# Fitting a helical minibinder to a fungal acetyltransferase

A surface crowded with amides and carboxylates poses a chemical problem, because these groups are already well served by water, and a binder must repay the cost of displacing it. This site, on glucosamine 6-phosphate N-acetyltransferase from Mucorineae, combined a glutamine-rich helix, acidic loops and a few nonpolar side chains. All structures and binding outcomes here were computed, not measured.

Target sequence: MSNSRSIQITQLTNKTISKEHLNQLVCLVQQQLSSSTTKESVLAALSSTQSVILGAFSDDILVGTASLVYSHCVTGTRVHIEDVVVDSEQRGKGIGTYLINETIDRAKKLQAKSIDLTSRPDREAANKLYRKLGFVQRETNVYRYASP

Starting binder, 77 residues: SFEEFVALFKNREDLEALKEELRRAYRMVYRQIRFLHERNRKNGKDEEISRLIKRLRQIFNRLTEMILAVQERLEAL

Modelled complex:
Amino acid sequence: MSNSRSIQITQLTNKTISKEHLNQLVCLVQQQLSSSTTKESVLAALSSTQSVILGAFSDDILVGTASLVYSHCVTGTRVHIEDVVVDSEQRGKGIGTYLINETIDRAKKLQAKSIDLTSRPDREAANKLYRKLGFVQRETNVYRYASP
Amino acid sequence: SFEEFVALFKNREDLEALKEELRRAYRMVYRQIRFLHERNRKNGKDEEISRLIKRLRQIFNRLTEMILAVQERLEAL
């Protein structure tokens, strides 16, 4: 029994997250994903009943996050994996694998019809990981409304 | 307070530079914490090192607060 597996994956909720971990989450997402992220937007996500926000911890410091967002659509329950980020100093340690596997396990418990994500073509390491974990590239269009 | 200090800044470029310096400090403190944890795992737990880790965690958490305060000020410009 070794401490080589020091990464803990935990669901983060607005009721259980410490002030310190909340600040770490906001900093991680601002730095690695979107500078427009605020404490308010993170708290809103943590309060959503159809979002599962996961944190990856190394020695009680947040080093990664991933979100599972689900909808009960008329065609079945659909899951999207969103906002996957691993701290740049912690890459190469399987943290992304742990996060994505946890989202897949939770999606299966939700009886999800589908589990989808999007990823930029130039994210080579991430795309390789997703394929290794069983994701396949779809041939479909993604449209964004021009002015949200 | 740091929030009051940051409020004196009117120049976006200075605030961005401050944020980047705080992020450098954030990464340095994080690396030190990792190093000390690895030392405790490798050589057995040392109480002095464990106390240092706890102090560094407090500094790390303070740095996150400071970075967020600078970002909040940037958004108010």

The binder met the target through its helices 2 and 3. Each trial was built on the baseline, the best design up to that point, and compared with it.

## The central contacts and their rim

Trial 1 made the edits Y30->Q/R41->S/Q71->N. Binder Y30 had packed on target I61, V63 and Q90, while R41 paired with target D59 and Q71 lay against target Q30. Predicted binding was essentially unchanged, and the baseline stayed. The new glutamine hydrogen-bonded to target D87, the asparagine bonded to target Q30, and the serine made no lasting contact. New polar bonds may have offset the lost packing and salt bridge.

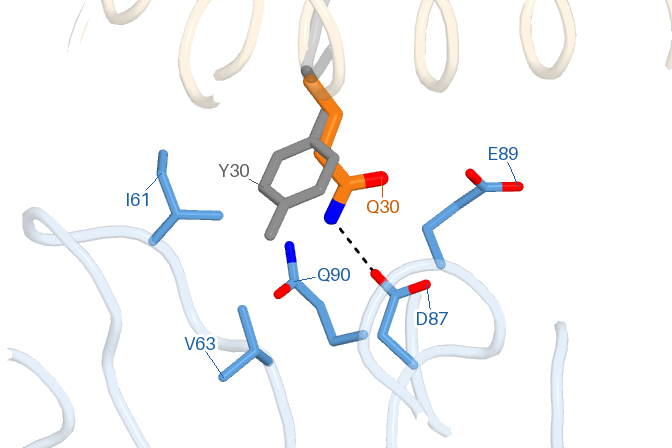
Y30->Q near target I61, V63, D87 and Q90, with the old side chain in gray, the new one in orange and target residues in blue. Throughout, dashed lines are the polar contacts of just the one model drawn; the text goes by what most predictions agree on, which may be fewer bonds.

Trial 2, Y30->W/L68->F, enlarged that tyrosine and a leucine resting on target N23, V26 and C27. The variant scored below the baseline. The tryptophan no longer reached target V63 or hydrogen-bonded to Q90. The phenylalanine kept the leucine's partners and added target K39, but binder N61 lost target E20 and Q24. The larger rings may have shifted the helices.

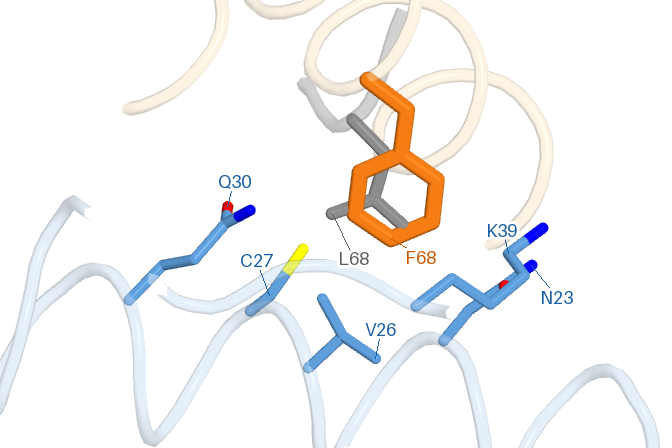
L68->F beside target N23, V26, C27 and K39.

Trial 3 combined R31->V/R41->I/F60->Y. The arginines had formed salt bridges with target E89 and D59, respectively, and F60 had covered target Q24 and I61. Predicted affinity decreased. The tyrosine packed as before, but both bridges were gone. Since R41 had been replaced without net cost in trial 1, the lost E89 pairing or the added hydroxyl seemed the likelier cause.

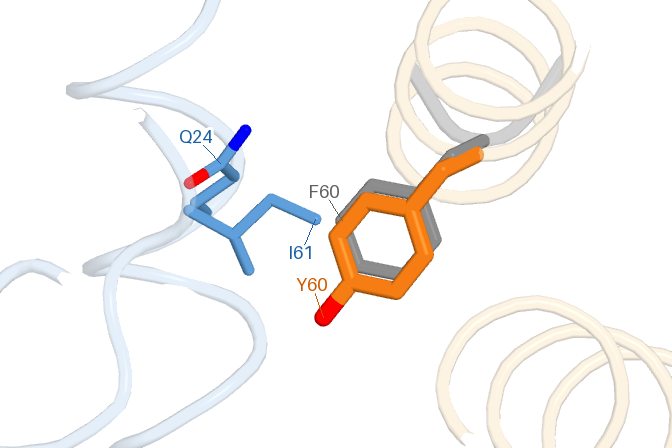
F60->Y against target Q24 and I61.

Trial 4, Y30->E/R31->Y/L68->E, altered the binder's contacts with target I61, E89 and the patch around V26. Predicted binding was sharply reduced. No reliable pose emerged, so new contacts could not be read. Two carboxylates in former packing positions, together with a lost positive charge, plausibly suited this acidic site poorly.

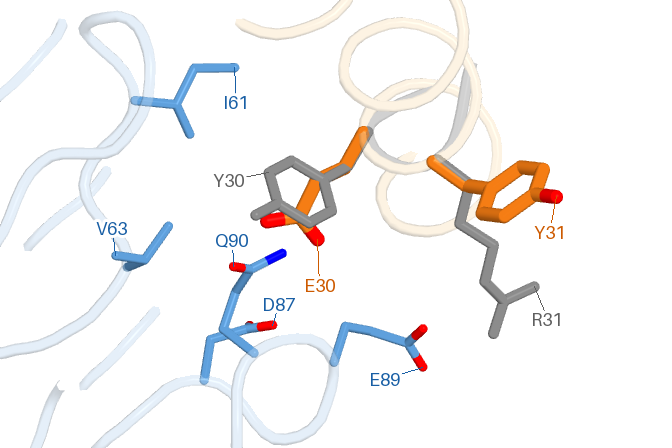
Y30->E/R31->Y laid onto the earlier design's pose, near target I61, V63, D87 and E89.

## Along helix 3

In trial 5, K19->R/E75->Q, the binder's lysine had no regular partner and its glutamate only grazed target S35 and S36. This design was expected to be a stronger binder and became the baseline. R19 remained free, whereas Q75 hydrogen-bonded to the backbone of target S35 and T37. An amide can donate hydrogen bonds where a carboxylate cannot, which may explain the gain, although the edits were not tested separately.

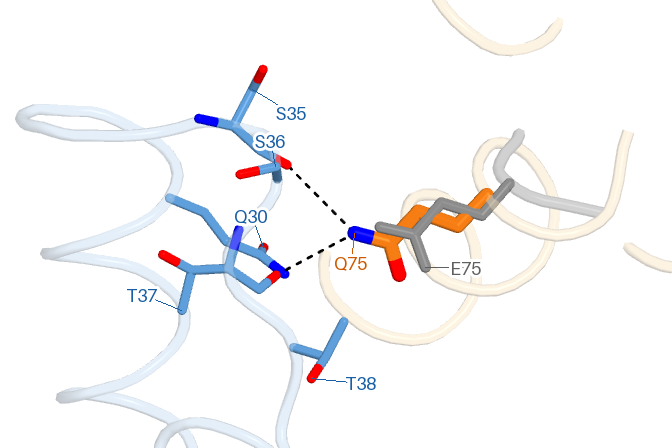
E75->Q beside target S35, S36 and T37.

Trial 6, E38->W/F60->Q, replaced a glutamate paired with target R5 and the ring over target Q24 and I61. It scored below the baseline. The tryptophan lay against target M1, and the glutamine scarcely reached the ring's former partners. Giving up both a salt bridge and nonpolar cover probably outweighed the new contact.

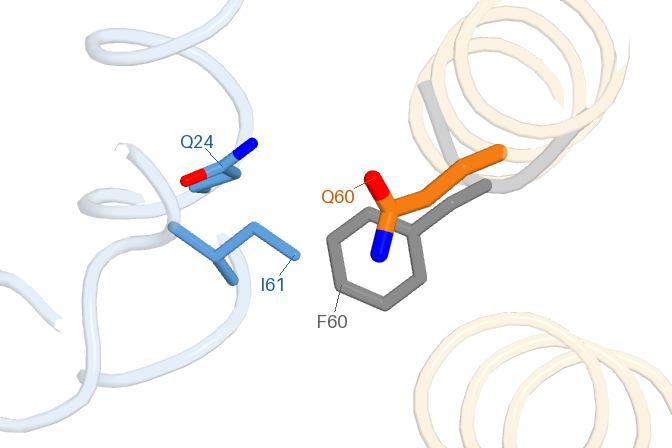
F60->Q near target Q24 and I61.

Trial 7 introduced R57->T/L68->S. In this baseline, binder R57 paired with target D60, and L68 still sat on target N23, V26 and C27. Predicted affinity decreased steeply. The threonine found no stable partner, and the serine merely brushed target K39. Both were probably too short to replace the lost contacts.

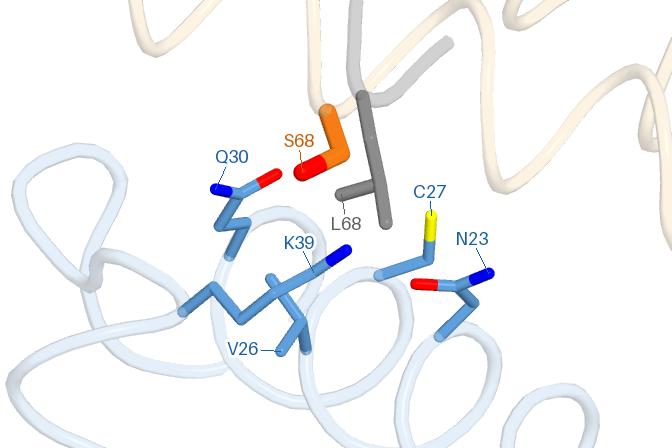
L68->S near target N23, V26, C27 and K39.

Trial 8, R57->K/T64->I, changed the same arginine and a threonine that touched target N23 and C27. Predicted binding improved, and both edits were carried forward. K57 hydrogen-bonded to the backbone of target D59 and packed on I61, while I64 added target Q24 to the threonine's contacts. Isoleucine keeps threonine's branching but exchanges its hydroxyl for more hydrocarbon, which may have fitted this face better. Either edit could have contributed.

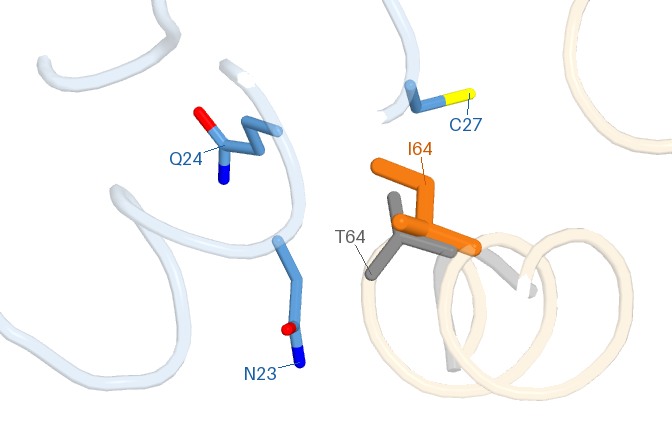
T64->I against target N23, Q24 and C27.

## The outer surface and the flanking contacts

Trial 9, N11->D/E21->R/R39->Q, changed binder residues that had no persistent contact with the target. The variant scored level with the baseline and was not adopted. The replacements also stayed clear of the target, probably too far away for their charges to matter much.

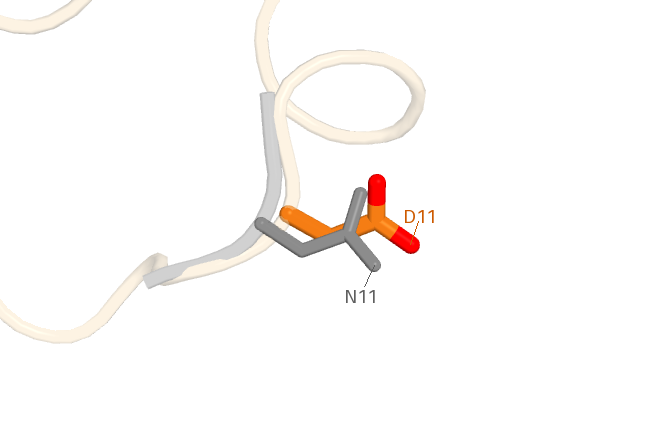
N11->D, with no target residue close enough to be drawn.

Trial 10 made R34->K/Q75->M. Binder R34 had paired with target E89 while lying near the like-charged K93, and Q75 had bonded to the backbone of target S35 and T37. Predicted affinity held steady, so the baseline remained. The lysine lost the salt bridge but stayed near K93, and the methionine packed on target S36 and T38. Packing could apparently stand in for hydrogen bonding at binder position 75.

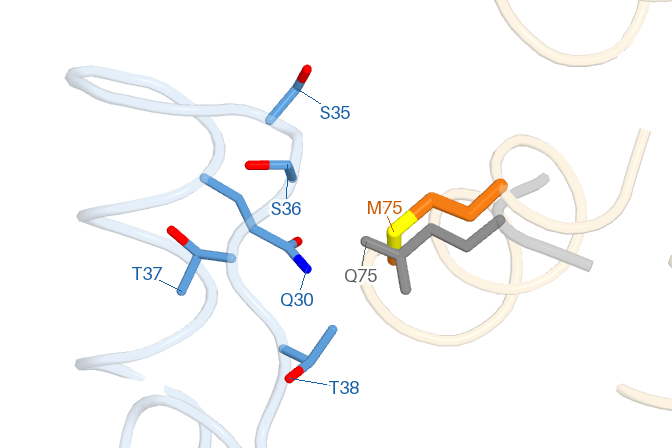
Q75->M beside target S35, S36, T37 and T38.

Trial 11, F60->L/L68->D/Q75->F, changed helix 3 where it met target I61, V26 and S35. The result was expected to be a much weaker binder. It had no dependable pose. As in trial 4, a carboxylate had replaced L68, and the cost of burying that charge was a plausible cause, though the other edits could have shared the blame.

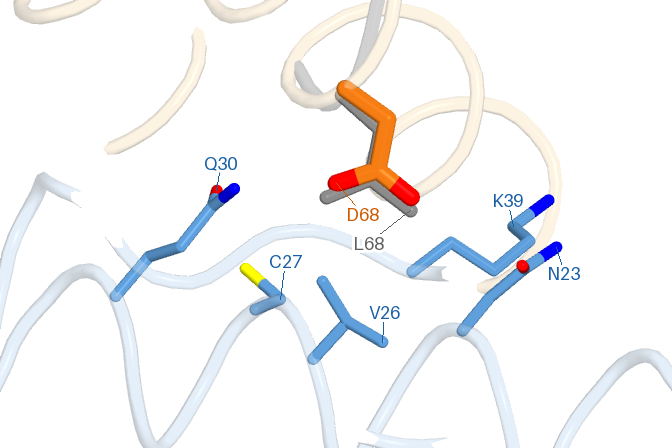
L68->D laid onto the earlier design's pose, near target N23, V26 and C27.

## Helix 2 and the acidic loop

Trial 12 was R27->L/R31->Q. Binder R27 had only skimmed target Q31 and E89, whereas R31 formed a salt bridge with E89. Predicted binding was reduced. Both replacements made only glancing contact with E89, and binder R34 lost its bridge to it as well. Neutral side chains probably left this carboxylate without adequate partners.

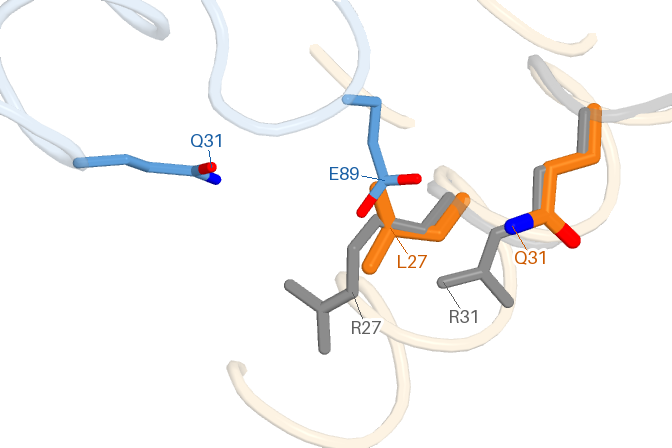
R27->L/R31->Q near target Q31 and E89.

Trial 13, R23->P/R27->W/I33->L, replaced R27 again, along with an arginine lying on target Q31 and an isoleucine on target I61. It scored far below the baseline. The tryptophan packed on target D87 and E89 and the leucine retained I61, but the proline had no lasting contact. Proline lacks the backbone NH that a helix needs and may have distorted helix 2.

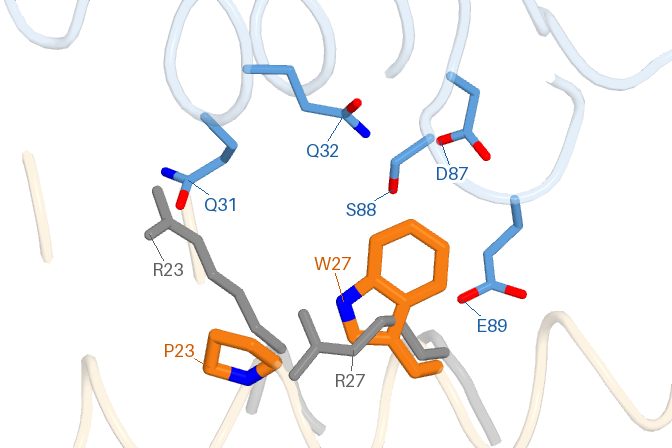
R27->W/R23->P near target Q31, Q32, D87 and E89.

Trial 14 combined E20->A/R23->W/Y26->M. Binder E20 had no regular partner, R23 lay on target Q31, and Y26 lightly touched target Q31 and D87. Predicted affinity increased, making this the new baseline. W23 spread across target Q31 and Q32, while A20 and M26 made no sustained contact. Binder R27 now formed salt bridges with target D87 and E89. The broad indole may have covered the glutamines better, and removing the tyrosine may have made room for R27, but neither effect was isolated.

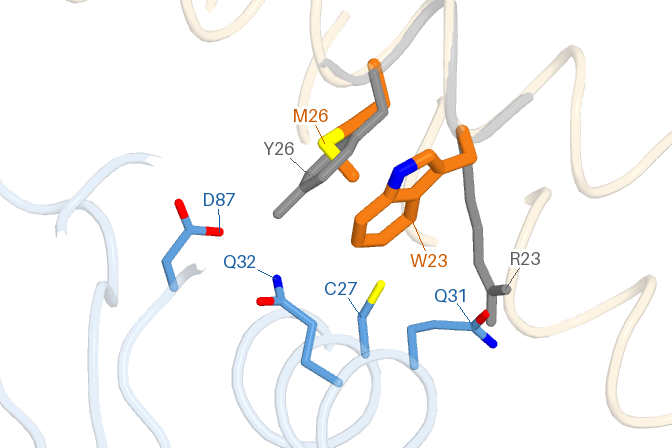
R23->W/Y26->M near target C27, Q31, Q32 and D87.

## Contacts across both helices

Trial 15, L68->Y/Q71->L, changed the leucine on target N23, V26 and C27 and the glutamine on target Q30. Predicted binding was greatly reduced. L71 still packed on target Q30, but Y68 touched V26 and K39 and lost N23 and C27. Contacts made by binder R34, K57 and I67 also disappeared, suggesting that the bulky ring had disturbed the fit.

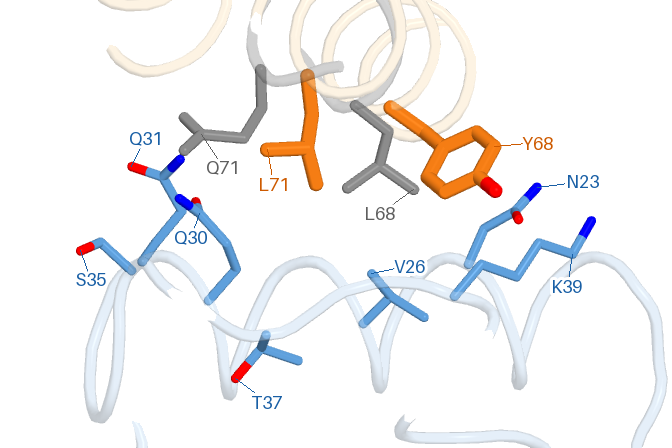
L68->Y/Q71->L near target N23, V26, Q30 and K39.

Trial 16, W23->S/I64->T/Q71->S, put small hydroxyl side chains in place of residues packing on target Q31 and Q32, on N23, Q24 and C27, and on Q30. The variant was expected to be a weaker binder. The serines hydrogen-bonded to target Q31 and Q30, while the threonine lost Q24 and binder R27 lost its bridge to D87. The new bonds apparently did not repay those losses and the reduced packing.

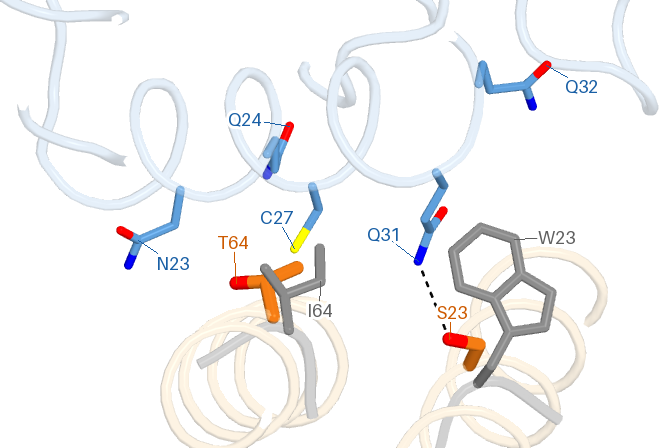
I64->T/W23->S near target N23, Q24, C27, Q31 and Q32.

Trial 17, R27->Y/R31->M/R34->N, removed the arginines around target E89, of which R27 also paired with D87. Predicted affinity decreased. The tyrosine packed on E89, the methionine had no steady partner, and the asparagine only brushed target R5 and Q90. Packing alone seemed a poor substitute for charge pairing at this loop.

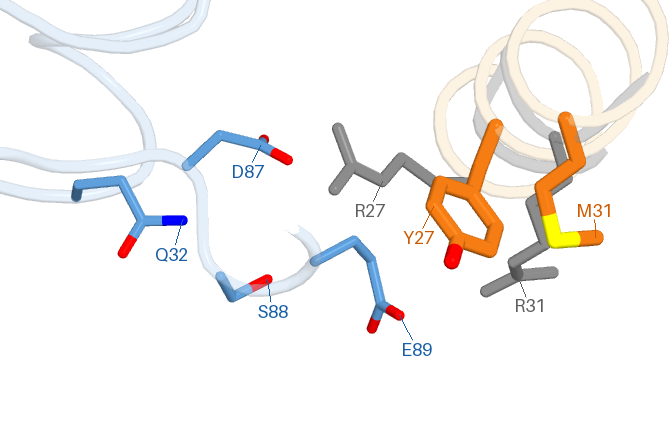
R27->Y/R31->M near target Q32, D87, S88 and E89.

## The complete interface

The best design came from trial 14 and carried K19->R/E20->A/R23->W/Y26->M/R57->K/T64->I/E75->Q. It scored far above the starting binder, and its interface was predicted with confidence.

Its sequence was: SFEEFVALFKNREDLEALRAELWRAMRMVYRQIRFLHERNRKNGKDEEISRLIKRLKQIFNRLIEMILAVQERLQAL

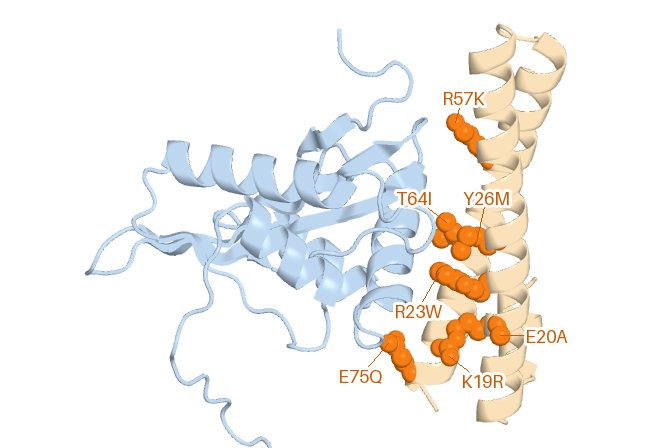
The whole final complex, with the target in pale blue, the binder in pale orange and side chains that differ from the start as orange spheres.

Because edits always came in groups, preferences at single positions remained inferences. On helix 3, the predictions favored nonpolar side chains of the right size: phenylalanine at binder position 60 over target Q24 and I61, isoleucine at 64 on target N23, Q24 and C27, and leucine at 68 on target N23, V26 and C27. Every variant that replaced L68, whether with an aromatic, small polar or acidic residue, scored lower. Lysine at binder position 57 and a neutral glutamine or methionine at 75 suited the flanks.

On helix 2, the predictions favored tryptophan at binder position 23 over target Q31 and Q32, and arginines at 27 and 31 facing the loop that bore target D87 and E89. Binder positions 30, 34, 41 and 71 tolerated some polar substitutions. The changes to avoid were acids in packing positions, proline within helix 2, loss of positive charge beside target E89, and small side chains where broad packing had been.